Side-chain substitutions in a minibinder against a bacterial dinitrogenase iron-molybdenum cofactor biosynthesis protein

Target sequence: MKPKILIPLYGSQVAPRFDLSTEVIVVNLGETLPGKREKILVLPHASPDELCRLILTEKVDVVICGGIEEEYFQYLSWKRVQVIDSVIGSSKSAIQHYRNGKLLAGAILPANTID

Starting minibinder, 94 residues: GEAYLVHLTQLKRDEDGKLRTIRVIMTKEEVERLIEKFNLPYAVGPEVENPPPRPNEEVLPADISDEEIEKAIEEALKKGPVYVEIYPGPYKLQ

The site on the target, a dinitrogenase iron-molybdenum cofactor biosynthesis protein, consisted mostly of loop residues (Y10, Q13, V14, P16, R17, G67, I68, E69, D85, S86 and I88), with D19, L20, E70 and F73 contributed by helices. The minibinder met it with strands and loops. All structures and binding outcomes described here were predicted from modelled interfaces, and none was measured. Each mutant carried substitutions in the binder and was compared with the working design, the best obtained up to that point.

(1) For P46L/E85Y, the predicted binding was weakened relative to the working design, which was still the starting sequence. Loop position 46 only grazed target Y10, whether as proline or leucine. On the fifth strand, tyrosine at 85 lay against target Y10 and P16 as the glutamate had, and binder V44 gained a backbone hydrogen bond to target Y10. These contacts did not explain the decline, and the mutant was set aside.

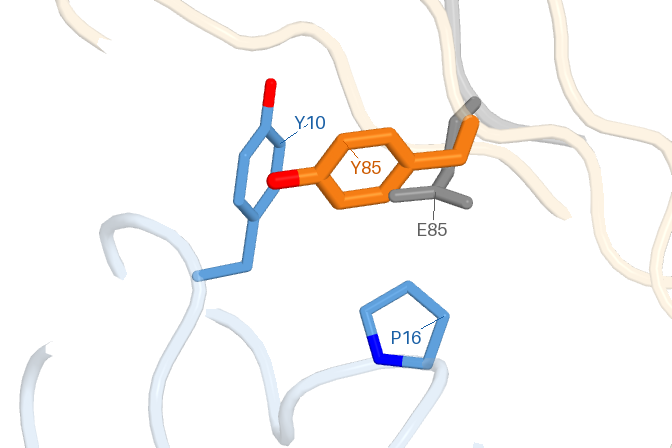
Binder substitution E85Y beside target Y10 and P16, with the old side chain in gray, the new one in orange and target residues in blue. These views use one predicted model apiece and draw its polar contacts as dashes; the description keeps to bonds found in a majority of the models.

(2) Following L60I/K71E, modelled binding to the target was essentially unaltered. Position 60, on the fourth strand, and position 71, on the second helix, made no lasting contact with the target before or after. Their lack of a direct role probably allowed both a change in branching and a charge reversal. Neither substitution was retained.

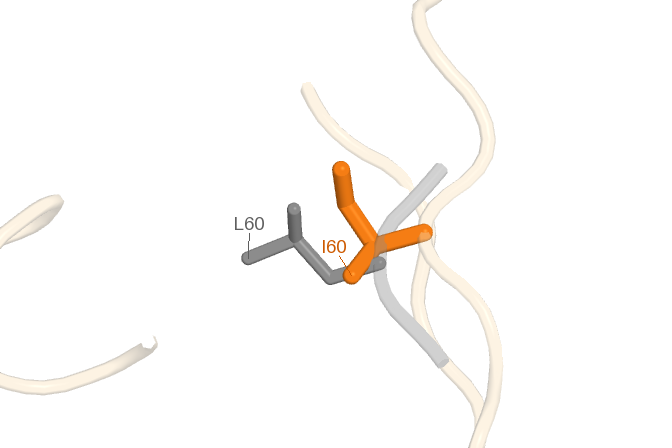
Binder substitution L60I, with no target residue near enough to be drawn.

(3) Grafting G17R/P41W/E85V onto the working design greatly loosened its predicted grip. Binder loop residue G17 had formed a backbone-to-backbone hydrogen bond with target E70, loop residue P41 had rested on target I88, and E85 had lain against target Y10 and P16. The mutant could not be placed reliably on the target, so its contacts were unknown. Replacing glycine and proline with large residues may have distorted the loops or crowded the interface, but no single cause could be identified. The mutant was discarded.

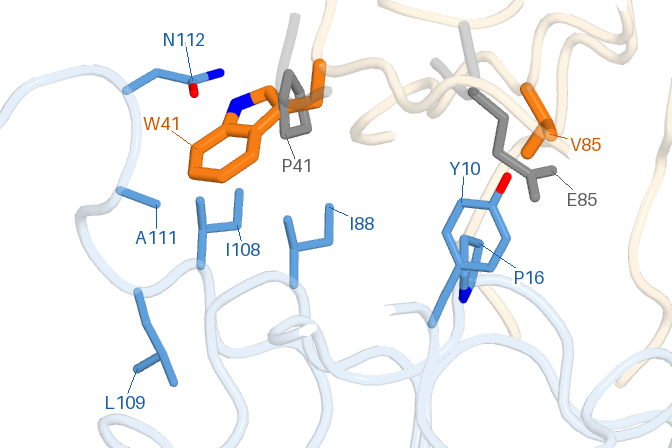
Binder substitutions P41W and E85V, shown with target Y10, P16, I88 and neighbouring residues.

(4) The G45E/E85A/Y87F variant was predicted to bind less strongly. All of these positions had faced target Y10. In the loop, glutamate at 45 touched that residue but lacked the backbone hydrogen bond made by glycine. On the fifth strand, alanine at 85 no longer reached target Y10 or P16, and phenylalanine at 87 lost both the hydrogen bond and the packing against target Y10. The combined withdrawal from this patch plausibly caused the decline, and the working design was kept.

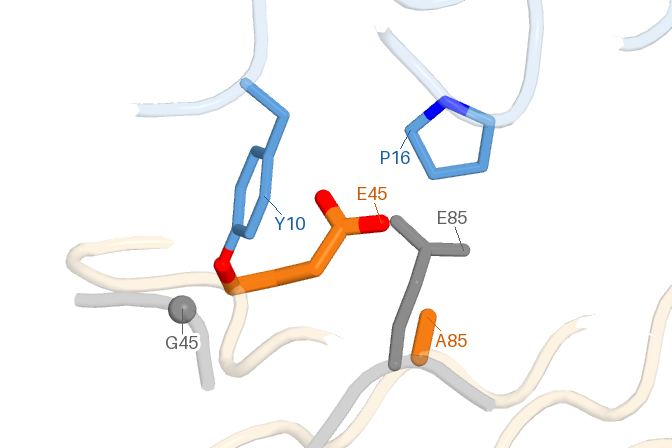
Binder substitutions G45E and E85A near target Y10 and P16.

(5) Set against the working design, L19I/R54Q was computed to bind better. Both loop positions kept their partners: isoleucine at 19 lay against target R17, G67, I68 and E69, with a backbone hydrogen bond to E69, and glutamine at 54 stayed on target L20. Elsewhere, binder L11 gained contact with target G67 and S86, and binder P55 with target R17, while binder G45 lost its hydrogen bond to target Y10. The branched isoleucine may have steadied its loop, or removing a positive charge near target R17 may have helped. This mutant became the working design.

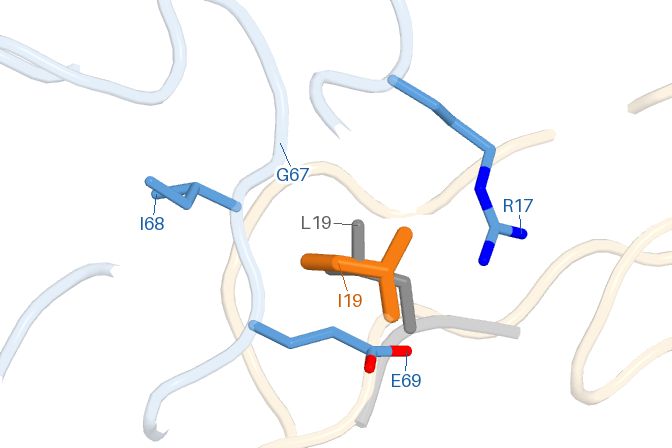
Binder substitution L19I among target R17, G67, I68 and E69.

(6) Predicted binding with A43H/N56L held at about the same level. On the third strand, alanine had only brushed target Y10, whereas histidine reached target Q13, and binder Y87 came to rest on target Y10. Leucine at loop position 56, however, could not make the asparagine's hydrogen bond to target E69. Backbone hydrogen bonds from binder I19 to target E69 and from binder P55 to target R17 also disappeared. Gains and losses may have cancelled, and the pair was not adopted.

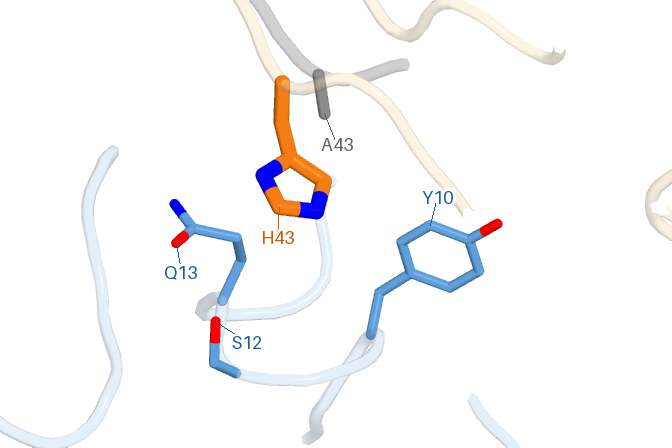
Binder substitution A43H beside target Y10, S12 and Q13.

(7) For R13K/K18T/P55K, all in loops, the computed binding was weakened. Binder R13 had formed salt bridges with target E70 and D85, a hydrogen bond to the backbone of target I68, and close contacts extending to target F73. Lysine preserved the salt bridges but lost that hydrogen bond and the contact with F73, suggesting that arginine's broad guanidinium group supplied more than charge. Threonine at 18 touched target E69 more fully, while lysine at 55 kept the backbone bond to target R17 but no longer lay against R17 or L20. The mutant was dropped.

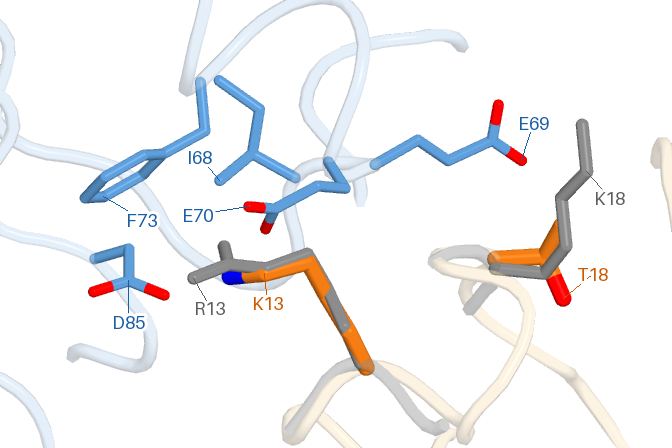
Binder substitutions R13K and K18T with target I68, E69, E70, F73 and D85.

(8) Following T9I/R20G/E47R, predicted binding was enhanced. On the first strand, threonine at 9 had touched target R17, and the more hydrophobic isoleucine extended this contact to the nonpolar ring of target P16. Position 20, on the second strand, only grazed target R17 in either form, although removing its arginine may have eased repulsion. Loop position 47 remained out of contact. The gain came despite the loss of hydrogen bonds from binder I19 and N56 to target E69, and could not be assigned to one substitution. All three were carried forward.

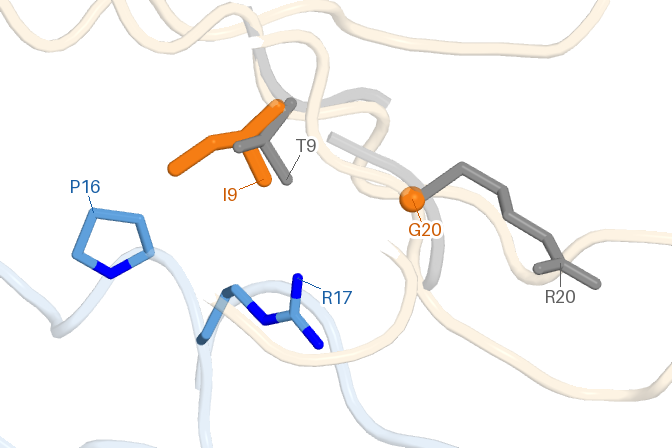
Binder substitutions T9I and R20G near target P16 and R17.

(9) Introducing L11A/P55D/Y83F loosened the modelled grip on the target. Loop residue L11 had spanned target P16, G67, S86 and I88, whereas alanine reached only S86 and I88, keeping the backbone hydrogen bond to S86. Aspartate at 55 lost contact with target L20 and placed a negative charge close to target D19. On the fifth strand, phenylalanine at 83 lay against target P16 and I88 just as tyrosine had. Reduced nonpolar contact and charge repulsion were thus the likelier causes, and the working design stood.

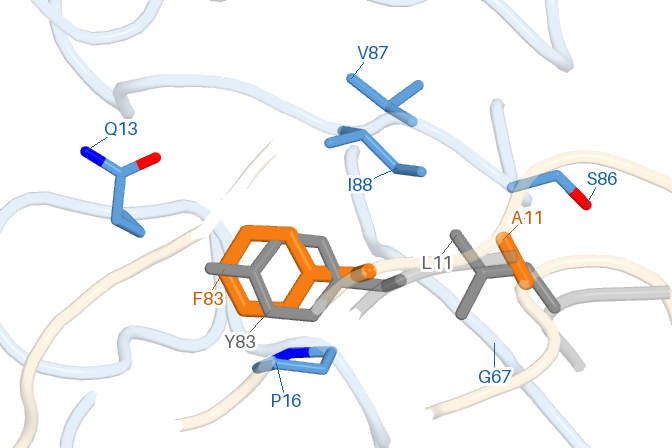
Binder substitutions L11A and Y83F, shown with target P16, G67, S86, I88 and neighbouring residues.

(10) The A43I/A76M variant was expected to bind more strongly. Alanine at 43 had by then no persistent contact, whereas isoleucine, a residue well suited to strands, reached both target Y10 and Q13. Position 76, in the second helix, stayed clear of the target, and binder I9 lost its contact with target P16. The new packing at 43 was the most direct explanation, though it was not tested alone. This mutant became the working design.

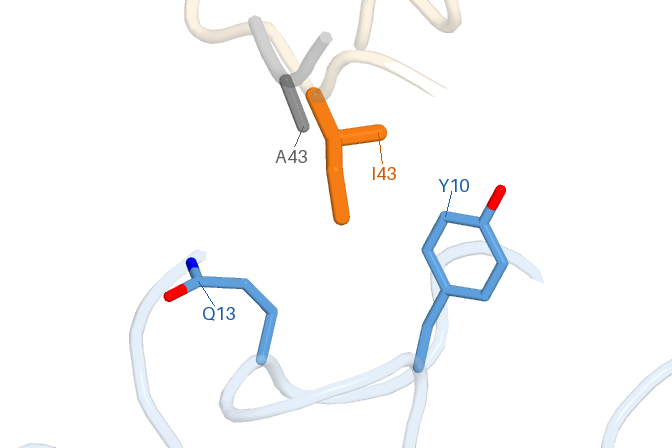
Binder substitution A43I beside target Y10 and Q13.

(11) Compared with the working design, R13K/I19L was predicted to bind far worse. Lysine at 13 again kept the salt bridges to target E70 and D85 while losing the hydrogen bond to the target I68 backbone and the contact with target F73. Leucine at 19 still lay against target R17, G67 and I68 and added E69, but its backbone hydrogen bond shifted from R17 to E69. Disturbing both of these neighbouring loop anchors may have accounted for the size of the loss. Neither substitution was kept.

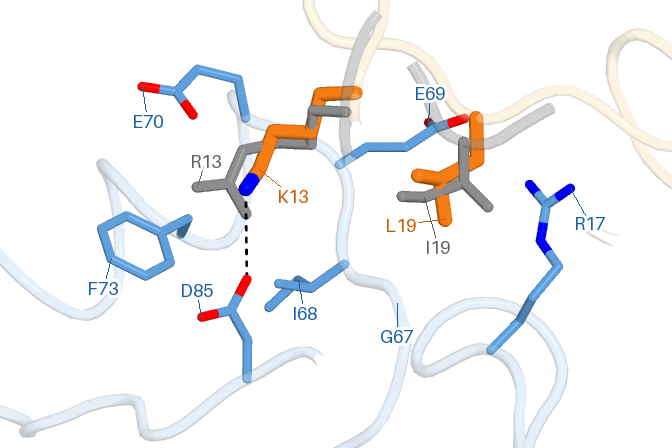
Binder substitutions R13K and I19L with target R17, G67, I68, E69, E70, F73 and D85.

(12) Modelled binding with L11P/I19L/P55K worsened sharply. In the working design, the backbone of binder L11 had been hydrogen-bonded to target S86, and those of I19 and P55 to target R17, with their side chains resting on target I88, I68 and L20, respectively. No dependable bound arrangement emerged for the mutant, which was discarded. Proline lacks an amide hydrogen and restricts the backbone, so it may have disrupted the loop at 11, but the other substitutions had also appeared in poorer mutants.

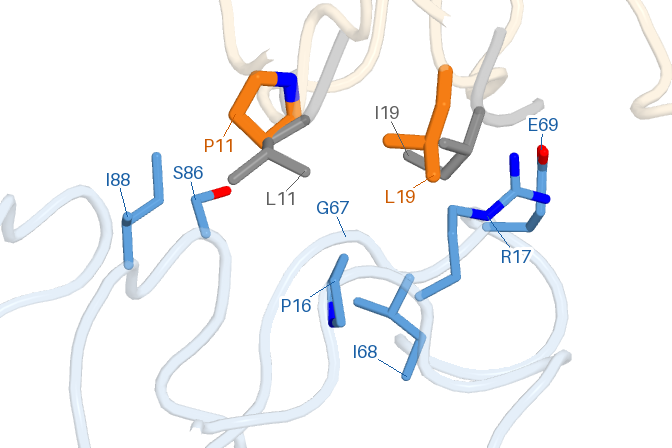
Binder substitutions I19L and L11P, shown with target R17, I68, S86, I88 and neighbouring residues.

(13) For I19L/P81R, the predicted binding was weakened. Leucine again moved the backbone hydrogen bond at 19 from target R17 to E69. Loop residue P81 had only skimmed the target, whereas arginine hydrogen-bonded to the backbones of target S86 and G106 and touched target I108. Binder N56 also regained its bond to target E69. However, binder L11 lost its packing on target S86, and binder P55 its bond to target R17. The new contacts apparently did not compensate, and the mutant was set aside.

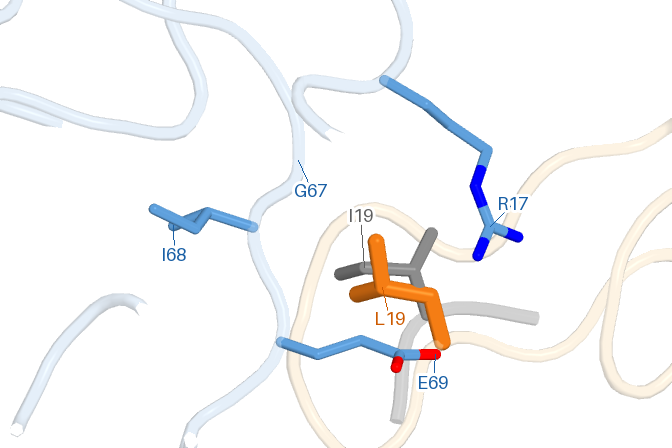
Binder substitution I19L with target R17, G67, I68 and E69.

(14) Following I19L/V48P, computed binding was reduced. Loop position 48 did not engage the target as either valine or proline, while leucine at 19 once more traded the backbone bond to target R17 for one to E69. This was the clearest indication that isoleucine suited position 19 better, although an indirect effect of the proline could not be excluded. The working design was unchanged.

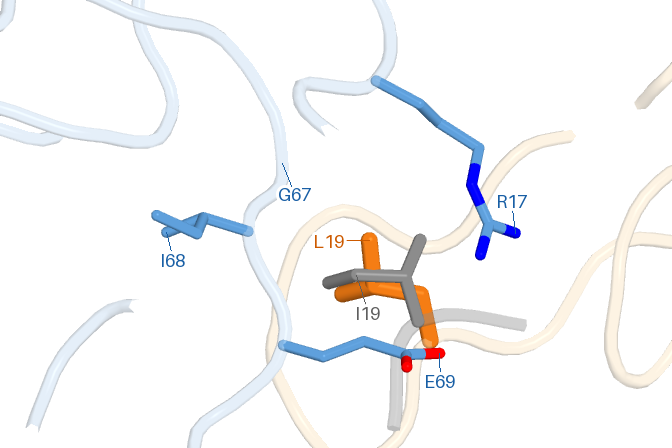
Binder substitution I19L next to target R17, G67, I68 and E69.

(15) Grafting E30R/Y87L onto the working design improved its predicted grip. Position 30, in the first helix, made no lasting contact, and position 87 only grazed target Y10 before and after. The visible change was at binder E85, which gained a hydrogen bond and packing against target Y10. The smaller leucine may have let this strand neighbour settle into place, though the charge reversal at 30 could also have contributed. Both substitutions were adopted.

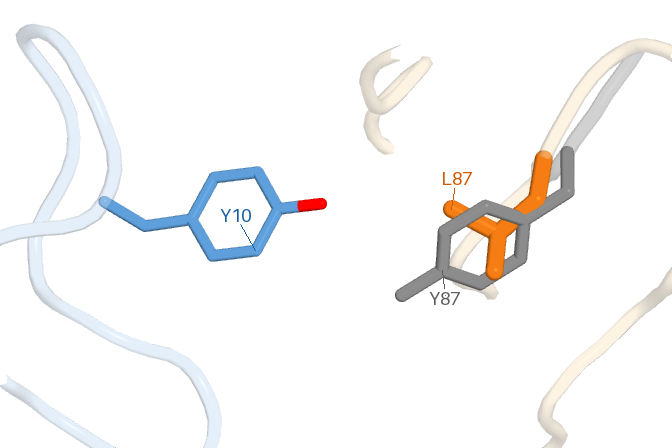
Binder substitution Y87L near target Y10.

(16) The Q54E/P55A variant was predicted to bind less strongly. Glutamate at 54 stayed on target L20 and formed a salt bridge with target R17. Alanine at 55, however, lost the proline's backbone hydrogen bond to target R17 and its contact with target L20. Binder I19 also lost its bond to target R17, and binder L11 detached from target S86. Removing the rigid proline may have unsettled the interface by more than the salt bridge could offset, and the mutant was not retained.

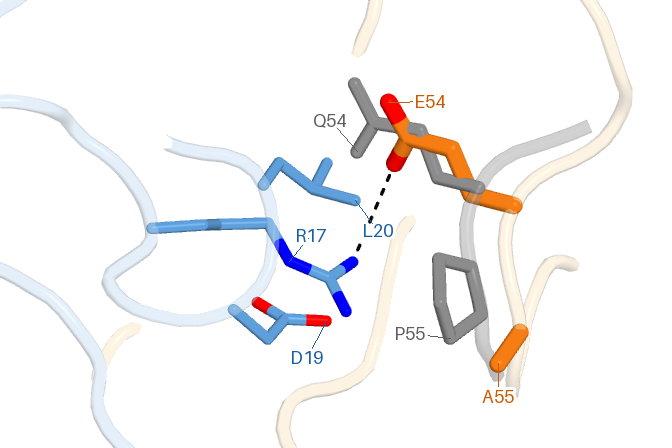
Binder substitutions Q54E and P55A with target R17, D19 and L20.

The best design overall was mutant 15, which carried T9I/L19I/R20G/E30R/A43I/E47R/R54Q/A76M/Y87L. Its interface was modelled with confidence, and it was predicted to bind far better than the starting design.

Final sequence: GEAYLVHLIQLKRDEDGKIGTIRVIMTKERVERLIEKFNLPYIVGPRVENPPPQPNEEVLPADISDEEIEKAIEEMLKKGPVYVEILPGPYKLQ

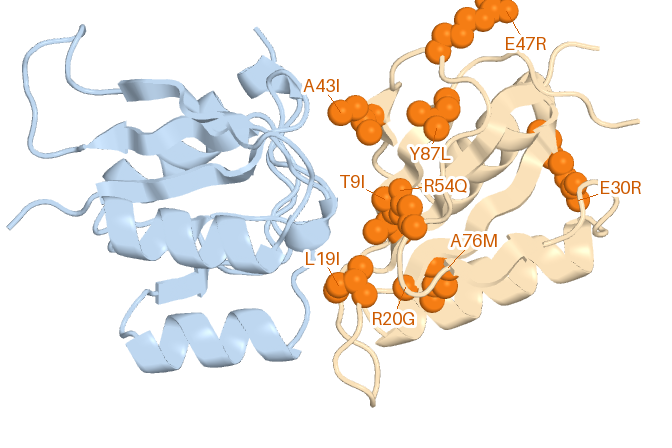
The final complex, with the target in pale blue, the binder in pale orange and side chains that differ from the start as orange spheres.

Because substitutions were always made in groups, the preferences at individual positions remained inferences. The predictions favored arginine at binder position 13, where it paired with target E70 and D85 while also reaching the I68 backbone and F73. Around target R17, they favored isoleucine at 19 and proline at 55, both making backbone hydrogen bonds, with proline also covering target L20. Binder I9, T21 and Q54 completed this region. Leucine at 11, with P41 and Y83, supplied nonpolar contact around target I88, and G17 paired with the backbone of target E70. At target Y10, the favored combination was isoleucine at 43 and a hydrogen-bonding glutamate at 85, with no need for tyrosine at 87.

The predictions disfavored mutants with lysine at 13, leucine restored at 19, alanine or proline at 11, or any tested replacement of P55 or E85. Negative charge close to target D19 and bulky residues at 17 and 41 also appeared best avoided. Added hydrogen bonds or salt bridges did not bring a predicted gain when the established loop contacts to target R17 and S86 were lost alongside them.